The target is a bacterial rubrerythrin diiron-binding domain-containing protein: MGITFNADEIFEMAEEIERNGARFYREAAKKTDDEKTKQLLLDMAAMEDGHLHTFEQMRKELGPKDKAQMVFDPDNESALYLQTMADGRGYEGKVSPTEKLTGKETPQEILKIAVDAEKNSVVFYVGLKDLVPAKAGKDKVENIIREEMGHIANLNKELAALK

The starting binder is a nanobody, numbered sequentially along its chain: QVQLVESGGGLVQPGGSLRLSCAASGIDFDIFFMGWYRQAPGKQRELVARSRKTLPDLYADSVKGRFTISRDNDKSTVYLQMNSLKPEDTAVYYCNIFIYNTSGFGFIGSWGQGTQVTVSS

Predicted starting complex, target first:
């Protein structure tokens, strides 16, 4: 069962992921009393804003044919992989992590939620990378993946420091 | 448990019209992409139309001007109005949706079981 996207749709999905990420980090920061954790979450939100701007720039460079042409994976593996990751466990009609925040979470609980969300983002972008045409900035997607992996490392470092 | 229920298929003569419906249940949030694909015997599944969050509706060239996609977010339902039907429109039509995943940092895709459309004299 193949899903086909054009490059414009691929970038719209990436932009939405970055907007959702920034929103999550800002809402998590509002619900966190620990100042160090709050500042880390706000820094992460700013980094997501930067990724959003990068995707917006890449999208502006698409020509009309890029917007009309369907991105095709010969074995449909990249699109199927992306769909499989999107179907990930546990989202059985449930709300996003932002909507689950109660304001009673410990800093450790907030950071664990953030780590899981960043891991899902990395998995999604690995699948997305193979759908982006080379001339449309696949290498920029690879750089963003590396930055998201850095986010995971930073969050885990902070999580380990909370004893 | 996202469930998609397609309806509205059937047998129709060339030049006729059909309206397909796809109702999504088991979800409590907005649907990001909603669309219709079709698969004729011996052919690969192809996109027919897609309703998109921030972009105009997308149509396959073969159906532009004859098919119209629409959505009712309150009912979590997407529609495909098919006018001026041709024998080459004969296929199983599949509904597809994309919704946000648990993290909000990605998407979950889901498919319906399909509804048969047959255009024949």
């Amino acid at each position: 069962m193949g899903i086909t996207f054009n490059a414009d749709e691929i970038f719209e999905m990436a932009e939405e992921i970055e907007r959702n990420g920034a929103r999550f980090y800002r809402e998590a920061a509002k619900k966190t009393d620990d100042e160090k954790t709050k500042q880390l979450l706000l820094d992460m939100a700013a980094m997501e804003d930067g990724h959003l701007h990068t995707f917006e720039q890449m999208r502006k460079e698409l020509g009309p044919k890029d917007k009309a042409q369907m991105v095709f994976d010969p074995d449909n593996e990249s699109a199927l992989y992306l769909q499989t990751m999107a179907d990930g466990r546990g989202y059985e009609g449930k709300v996003s992590p932002t909507e689950k925040l109660t304001g009673k979470e410990t800093p450790q609980e907030i950071l664990k939620i953030a780590v899981d969300a960043e891991k899902n983002s990395v998995v999604f972008y690995v699948g997305l990378k193979d759908l982006v045409p080379a001339k449309a900035g696949k290498d920029k997607v690879e750089n963003i993946i590396r930055e998201e992996m850095g986010h995971i490392a930073n969050l885990n470092k902070e999580l380990a420091a909370l004893k | 448990q996202v469930q998609l229920v397609e309806s509205g298929g059937g047998l129709v003569q060339p030049g006729g019209s059909l309206r397909l419906s796809c109702a999504a249940s088991g979800i409590d949030f907005d649907i990001f992409f909603m669309g219709w694909y079709r698969q004729a015997p011996g052919k690969q599944r192809e996109l027919v139309a897609r309703s998109r969050k921030t972009l105009p509706d997308l149509y396959a060239d073969s159906v532009k001007g004859r098919f119209t996609i629409s959505r009712d977010n309150d009912k979590s339902t997407v529609y495909l109005q098919m006018n001026s039907l041709k024998p080459e429109d004969t296929a199983v039509y599949y509904c597809n949706i994309f919704i946000y995943n648990t993290s909000g940092f990605g998407f979950i895709g889901s498919w319906g079981q399909g509804t048969q459309v047959t255009v024949s004299s």

All structures and binding effects here are computed, and none has been tested by experiment.

## Positions 103 and 104

What happens when the binder's CDR3 loop changes serine 103 to threonine and glycine 104 to arginine? Computed binding goes up, and this mutant becomes the working design. The binder shifts, and position 103 leaves target Ala117 and Asn120 for Lys100 and Leu101. Arg104 moves the backbone hydrogen bond from target Asn20 to Asn120 and adds a salt bridge to Glu99. That charge pairing may help, though the edits are not tested separately.

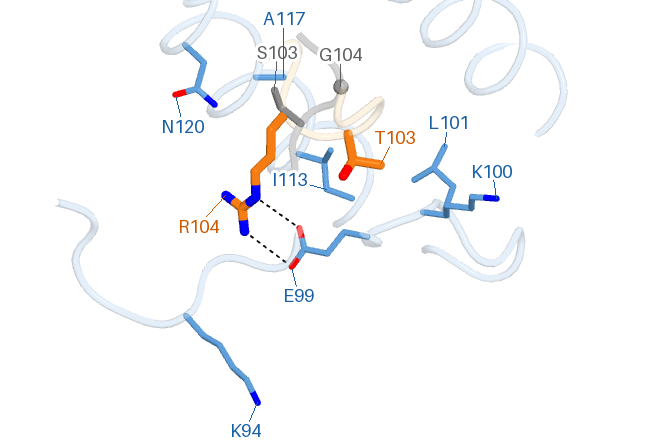
Serine 103 to threonine and glycine 104 to arginine near target Glu99, Lys100 and Asn120, with old side chains gray, new ones orange and target residues blue. These views use one predicted model apiece and draw its polar contacts as dashes; some don't hold up in repeat predictions, and the text doesn't count them.

## Positions 53 and 107

How does the binder fare with lysine 53 to asparagine in CDR2 and phenylalanine 107 to isoleucine in CDR3? The pair is predicted to be very damaging and is dropped. In the working design, Lys53 forms a salt bridge with target Glu16, while Phe107 rests against Met13, Glu16 and Ile17. The mutant cannot be placed reliably, so blaming the lost charge or the lost ring is an inference.

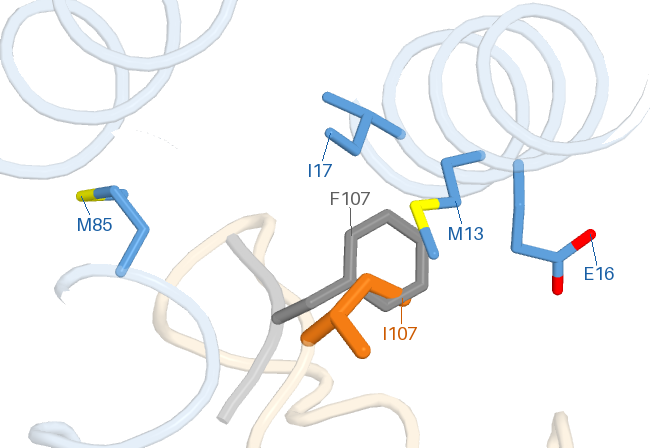
Phenylalanine 107 to isoleucine, with target Met13, Glu16 and Ile17.

## Positions 28, 58 and 107

What about aspartate 28 to threonine, leucine 58 to asparagine and phenylalanine 107 to aspartate? The calculation strongly disfavors them, and the working design stands. Again no trustworthy arrangement emerges. Binder Asp28 and Leu58 only graze the target, so suspicion falls on position 107, where a negative charge would face the target's greasy Met13 and Ile17 and acidic Glu16.

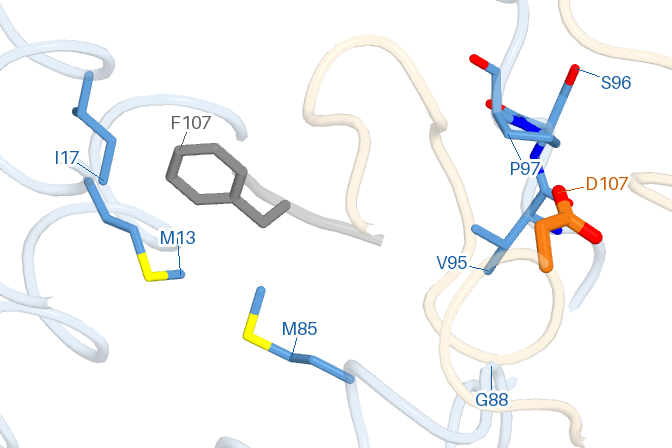
Phenylalanine 107 to aspartate, laid onto the earlier design's pose, with target Met13 and Ile17.

## Positions 50 and 55

Does CDR2 benefit from arginine 50 to histidine and leucine 55 to arginine? Computed binding falls sharply, and neither edit is kept. Binder Arg50 normally hydrogen-bonds to the backbone of target Thr4, lies against Phe5 and forms a salt bridge with Glu9, while Leu55 covers target Asp8 and Glu12. The mutant's placement is uncertain, but a shorter, mostly neutral histidine would struggle to replace that arginine.

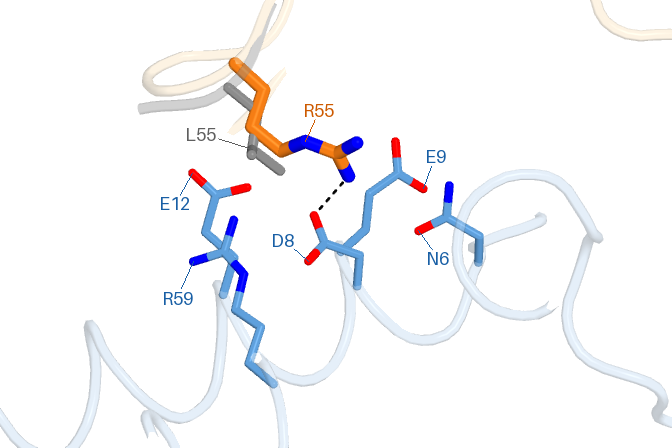
Leucine 55 to arginine, with target Asp8, Glu12 and Arg59.

## Positions 32 and 100

What follows from phenylalanine 32 to tryptophan in CDR1 and tyrosine 100 to isoleucine in CDR3? They are predicted to be tolerated, without displacing the working design. Binder Trp32 gives up target Met13 but hydrogen-bonds to Glu12. Binder Ile100 keeps target Glu16 and Asn20 but loses Ile17, and the Lys53 salt bridge disappears. Gains and losses may roughly cancel.

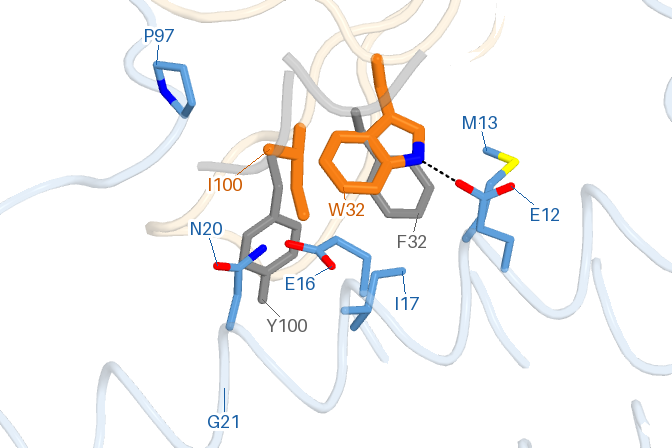
Tyrosine 100 to isoleucine and phenylalanine 32 to tryptophan, with target Glu12, Glu16 and Asn20.

## Positions 28, 29 and 30

How does CDR1 respond to aspartate 28 to tyrosine, phenylalanine 29 to serine and aspartate 30 to asparagine? This set is predicted to stabilize the complex and is carried forward. Binder Phe29 had leaned on target Pro97, Thr98 and Lys100, whereas Ser29 makes no lasting contact. Instead Tyr28 meets target Thr98, Asn30 brushes the same loop, and Thr102 hydrogen-bonds to the backbone of target Glu99. Shedding negative charge near an acidic surface could contribute, but no single edit can be credited.

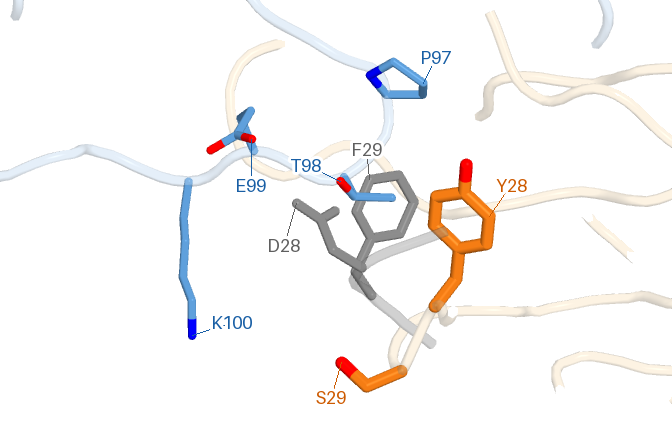
Phenylalanine 29 to serine and aspartate 28 to tyrosine, with target Pro97, Thr98 and Lys100.

## Positions 32 and 98

What comes of phenylalanine 32 to leucine and phenylalanine 98 to valine? The calculation favors the mutant, which becomes the working design. Binder Leu32 keeps the ring's contacts with target Glu12, Met13 and Glu16. Val98, in CDR3, retains target Ile3 and Phe5 but releases Met13 and Ala86. Binder Tyr37 and Lys53 gain hydrogen bonds to target Thr4 and Glu12, respectively, although Tyr28 loses its contact. Smaller side chains may let these neighbors settle closer.

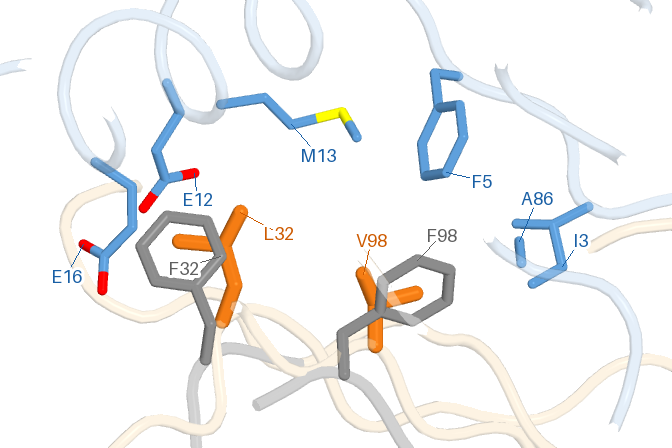
Phenylalanine 32 to leucine and phenylalanine 98 to valine, with target Ile3, Phe5 and Met13.

## Positions 105 and 107

And phenylalanine 105 to serine with phenylalanine 107 to serine? These are predicted to destabilize the complex greatly and are discarded. Binder Phe105 had covered target Ile113, Ala117 and Asn120, and Phe107 had covered Met13, Glu16, Ile17 and Phe124. The binder shifts, leaving Ser105 with glancing contacts and Ser107 with a backbone hydrogen bond to target Ala86. Small polar side chains probably cannot fill this largely hydrophobic surface.

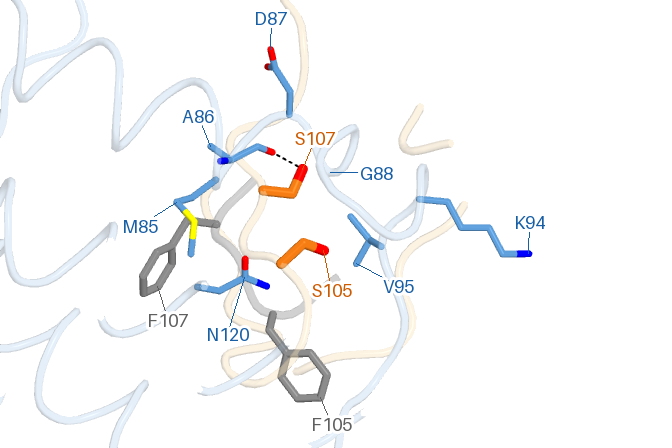
Phenylalanines 105 and 107 to serine, with target Met85, Ala86 and Asn120.

## Positions 27, 28 and 50

What is the effect of isoleucine 27 to glutamine, tyrosine 28 to serine and arginine 50 to tyrosine? Computed binding drops steeply, so the working design stays. Binder positions 27 and 28 have no stable contact before or after. Tyr50 merely skims target Ile3, losing arginine's hold on Thr4, Phe5 and Glu9, and binder Tyr37 also lets go of Thr4. Like the histidine mutant, this suggests that Arg50 matters.

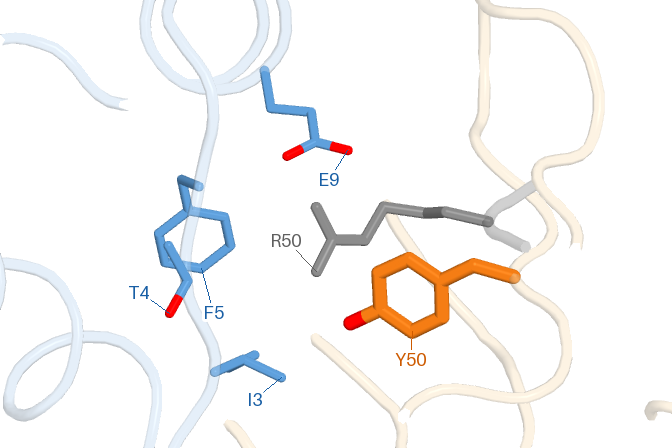
Arginine 50 to tyrosine, with target Ile3, Thr4, Phe5 and Glu9.

## Positions 55, 107 and 109

Where do leucine 55 to arginine, phenylalanine 107 to tyrosine and glycine 109 to tyrosine lead? Computed binding is essentially unchanged, and they are not adopted. Binder Arg55 gains salt bridges to target Asp8 and Glu15, but sits near the like-charged Arg59. Tyr107 keeps a ring against target Met13, Ile17 and Phe124. Tyr109 trades backbone hydrogen bonds to target Ala86 and Gly88 for contacts including Ile3 and Phe5. Since Arg55 is tolerated here, His50 looks the likelier culprit in their earlier pairing.

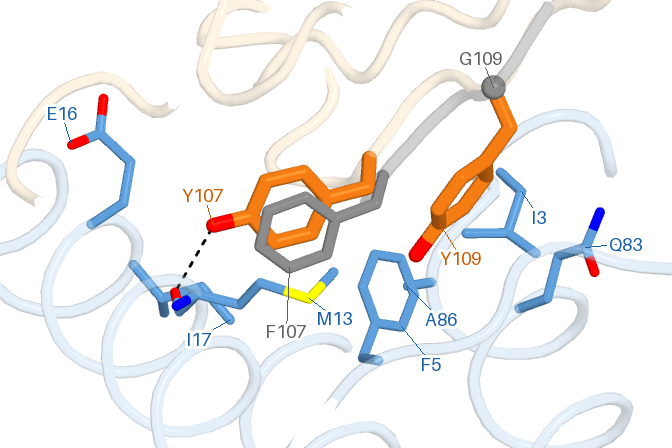
Phenylalanine 107 to tyrosine and glycine 109 to tyrosine, with target Phe5, Met13 and Ile17.

## Positions 102 and 110

Do threonine 102 to valine and serine 110 to aspartate alter the picture? They are predicted to be neutral, and the working design remains. Binder Val102 stays against target Asn20, exchanging a hydrogen bond to the Pro97 backbone for contact with Glu99. Position 110 loses only a faint touch on target Ala86. Neither the hydroxyl at 102 nor that touch appears essential.

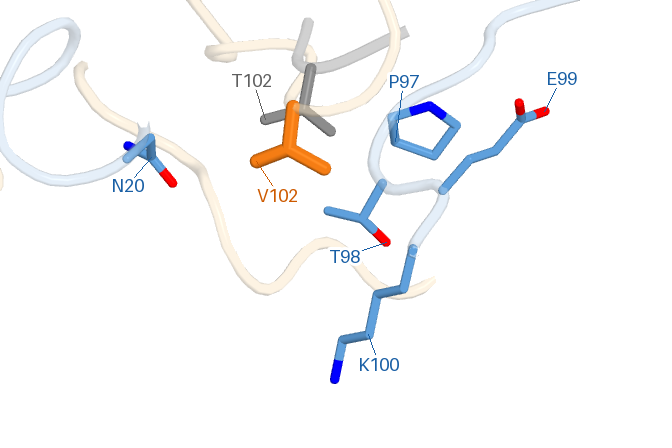
Threonine 102 to valine, with target Asn20, Pro97 and Glu99.

## Positions 32, 52 and 108

What happens with leucine 32 to proline, arginine 52 to leucine and isoleucine 108 to valine? The mutant is heavily disfavored by the calculation and set aside. The binder shifts, Pro32 leaves target Glu12, Met13 and Glu16, and Val108 leaves target Tyr91. Binder Leu52 still touches target Glu9 but cannot form arginine's salt bridge. Any of these losses could be responsible.

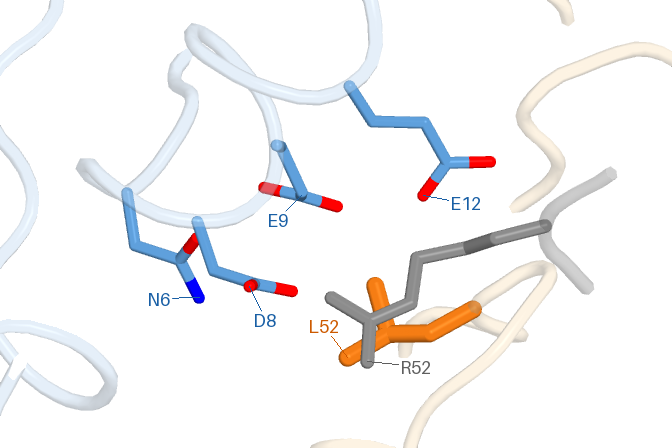
Arginine 52 to leucine, with target Asp8, Glu9 and Glu12.

## Positions 53 and 55

How do lysine 53 to tyrosine and leucine 55 to phenylalanine perform? They are predicted to be severely damaging, leaving the working design in place. Binder Tyr53 loses the salt bridge to target Glu16 and the backbone hydrogen bond to Glu12. Phe55 keeps target Glu12 and Arg59 but loses Asp8. This acidic helix plausibly suits flexible, positive side chains better than rings.

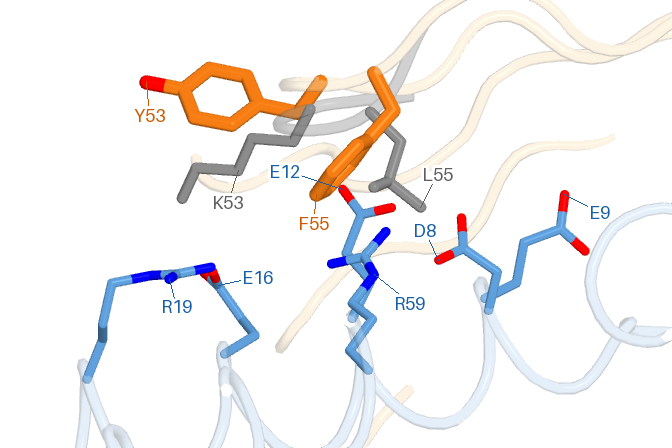
Leucine 55 to phenylalanine and lysine 53 to tyrosine, with target Asp8, Glu12 and Glu16.

## Positions 29, 30 and 55

What about serine 29 to histidine, asparagine 30 to valine and leucine 55 to tryptophan? Computed binding goes far down, and the edits are left behind. Binder His29, like serine, hardly reaches the target, while position 30 moves from target Pro97 to Glu16. Trp55 keeps target Asp8 and Arg59 but loses Glu12, as does binder Leu32. A bulky ring at 55 may disturb the fit, though it is never tested alone.

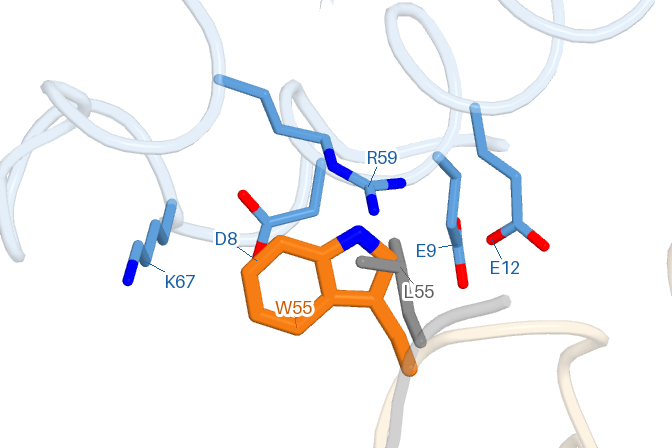
Leucine 55 to tryptophan, with target Asp8, Glu12 and Arg59.

## Positions 33 and 108

What results from phenylalanine 33 to isoleucine and isoleucine 108 to valine? The pair is predicted to destabilize the complex markedly and is not kept. Binder Ile33 retains target Phe5 but loses Glu9 and Met13, Val108 again loses target Tyr91, and binder Tyr37 no longer bonds to target Thr4. Both replacements may be too short.

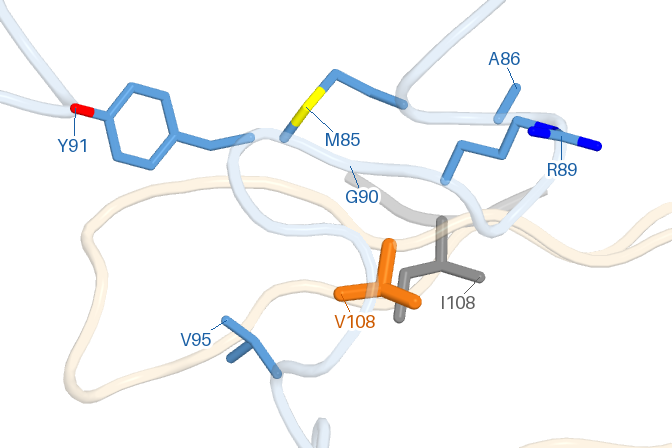
Isoleucine 108 to valine, with target Met85, Tyr91 and Val95.

## What the predictions favor

The best design carries Tyr28, Ser29, Asn30, Leu32, Val98, Thr103 and Arg104: QVQLVESGGGLVQPGGSLRLSCAASGIYSNILFMGWYRQAPGKQRELVARSRKTLPDLYADSVKGRFTISRDNDKSTVYLQMNSLKPEDTAVYYCNIVIYNTTRFGFIGSWGQGTQVTVSS

Its computed binding is far above the starting binder's, and its modeled interface is moderately confident.

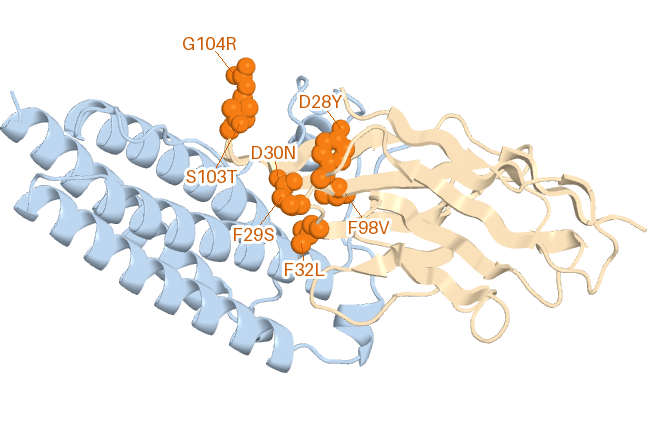
The final complex, with the target pale blue, the binder pale orange and side chains that differ from the start as orange spheres.

The predictions favor positive binder side chains along the target's acidic helix: Arg50 and Arg52 at Glu9, and Lys53 at Glu16. They also favor hydrophobic cover, with binder Phe33 on target Phe5 and Met13, Phe105 on Ile113 and Ala117, an aromatic ring at 107 on Met13, Ile17 and Phe124, and Ile108 on Tyr91. Smaller aliphatic residues suit binder positions 32 and 98, and Tyr37 supplies hydrogen bonds to target Thr4.

Because edits come in groups, the cautions are inferences: avoid removing those positive charges, shrinking binder positions 33, 105, 107 or 108, placing proline at 32, or putting an aromatic ring at 55.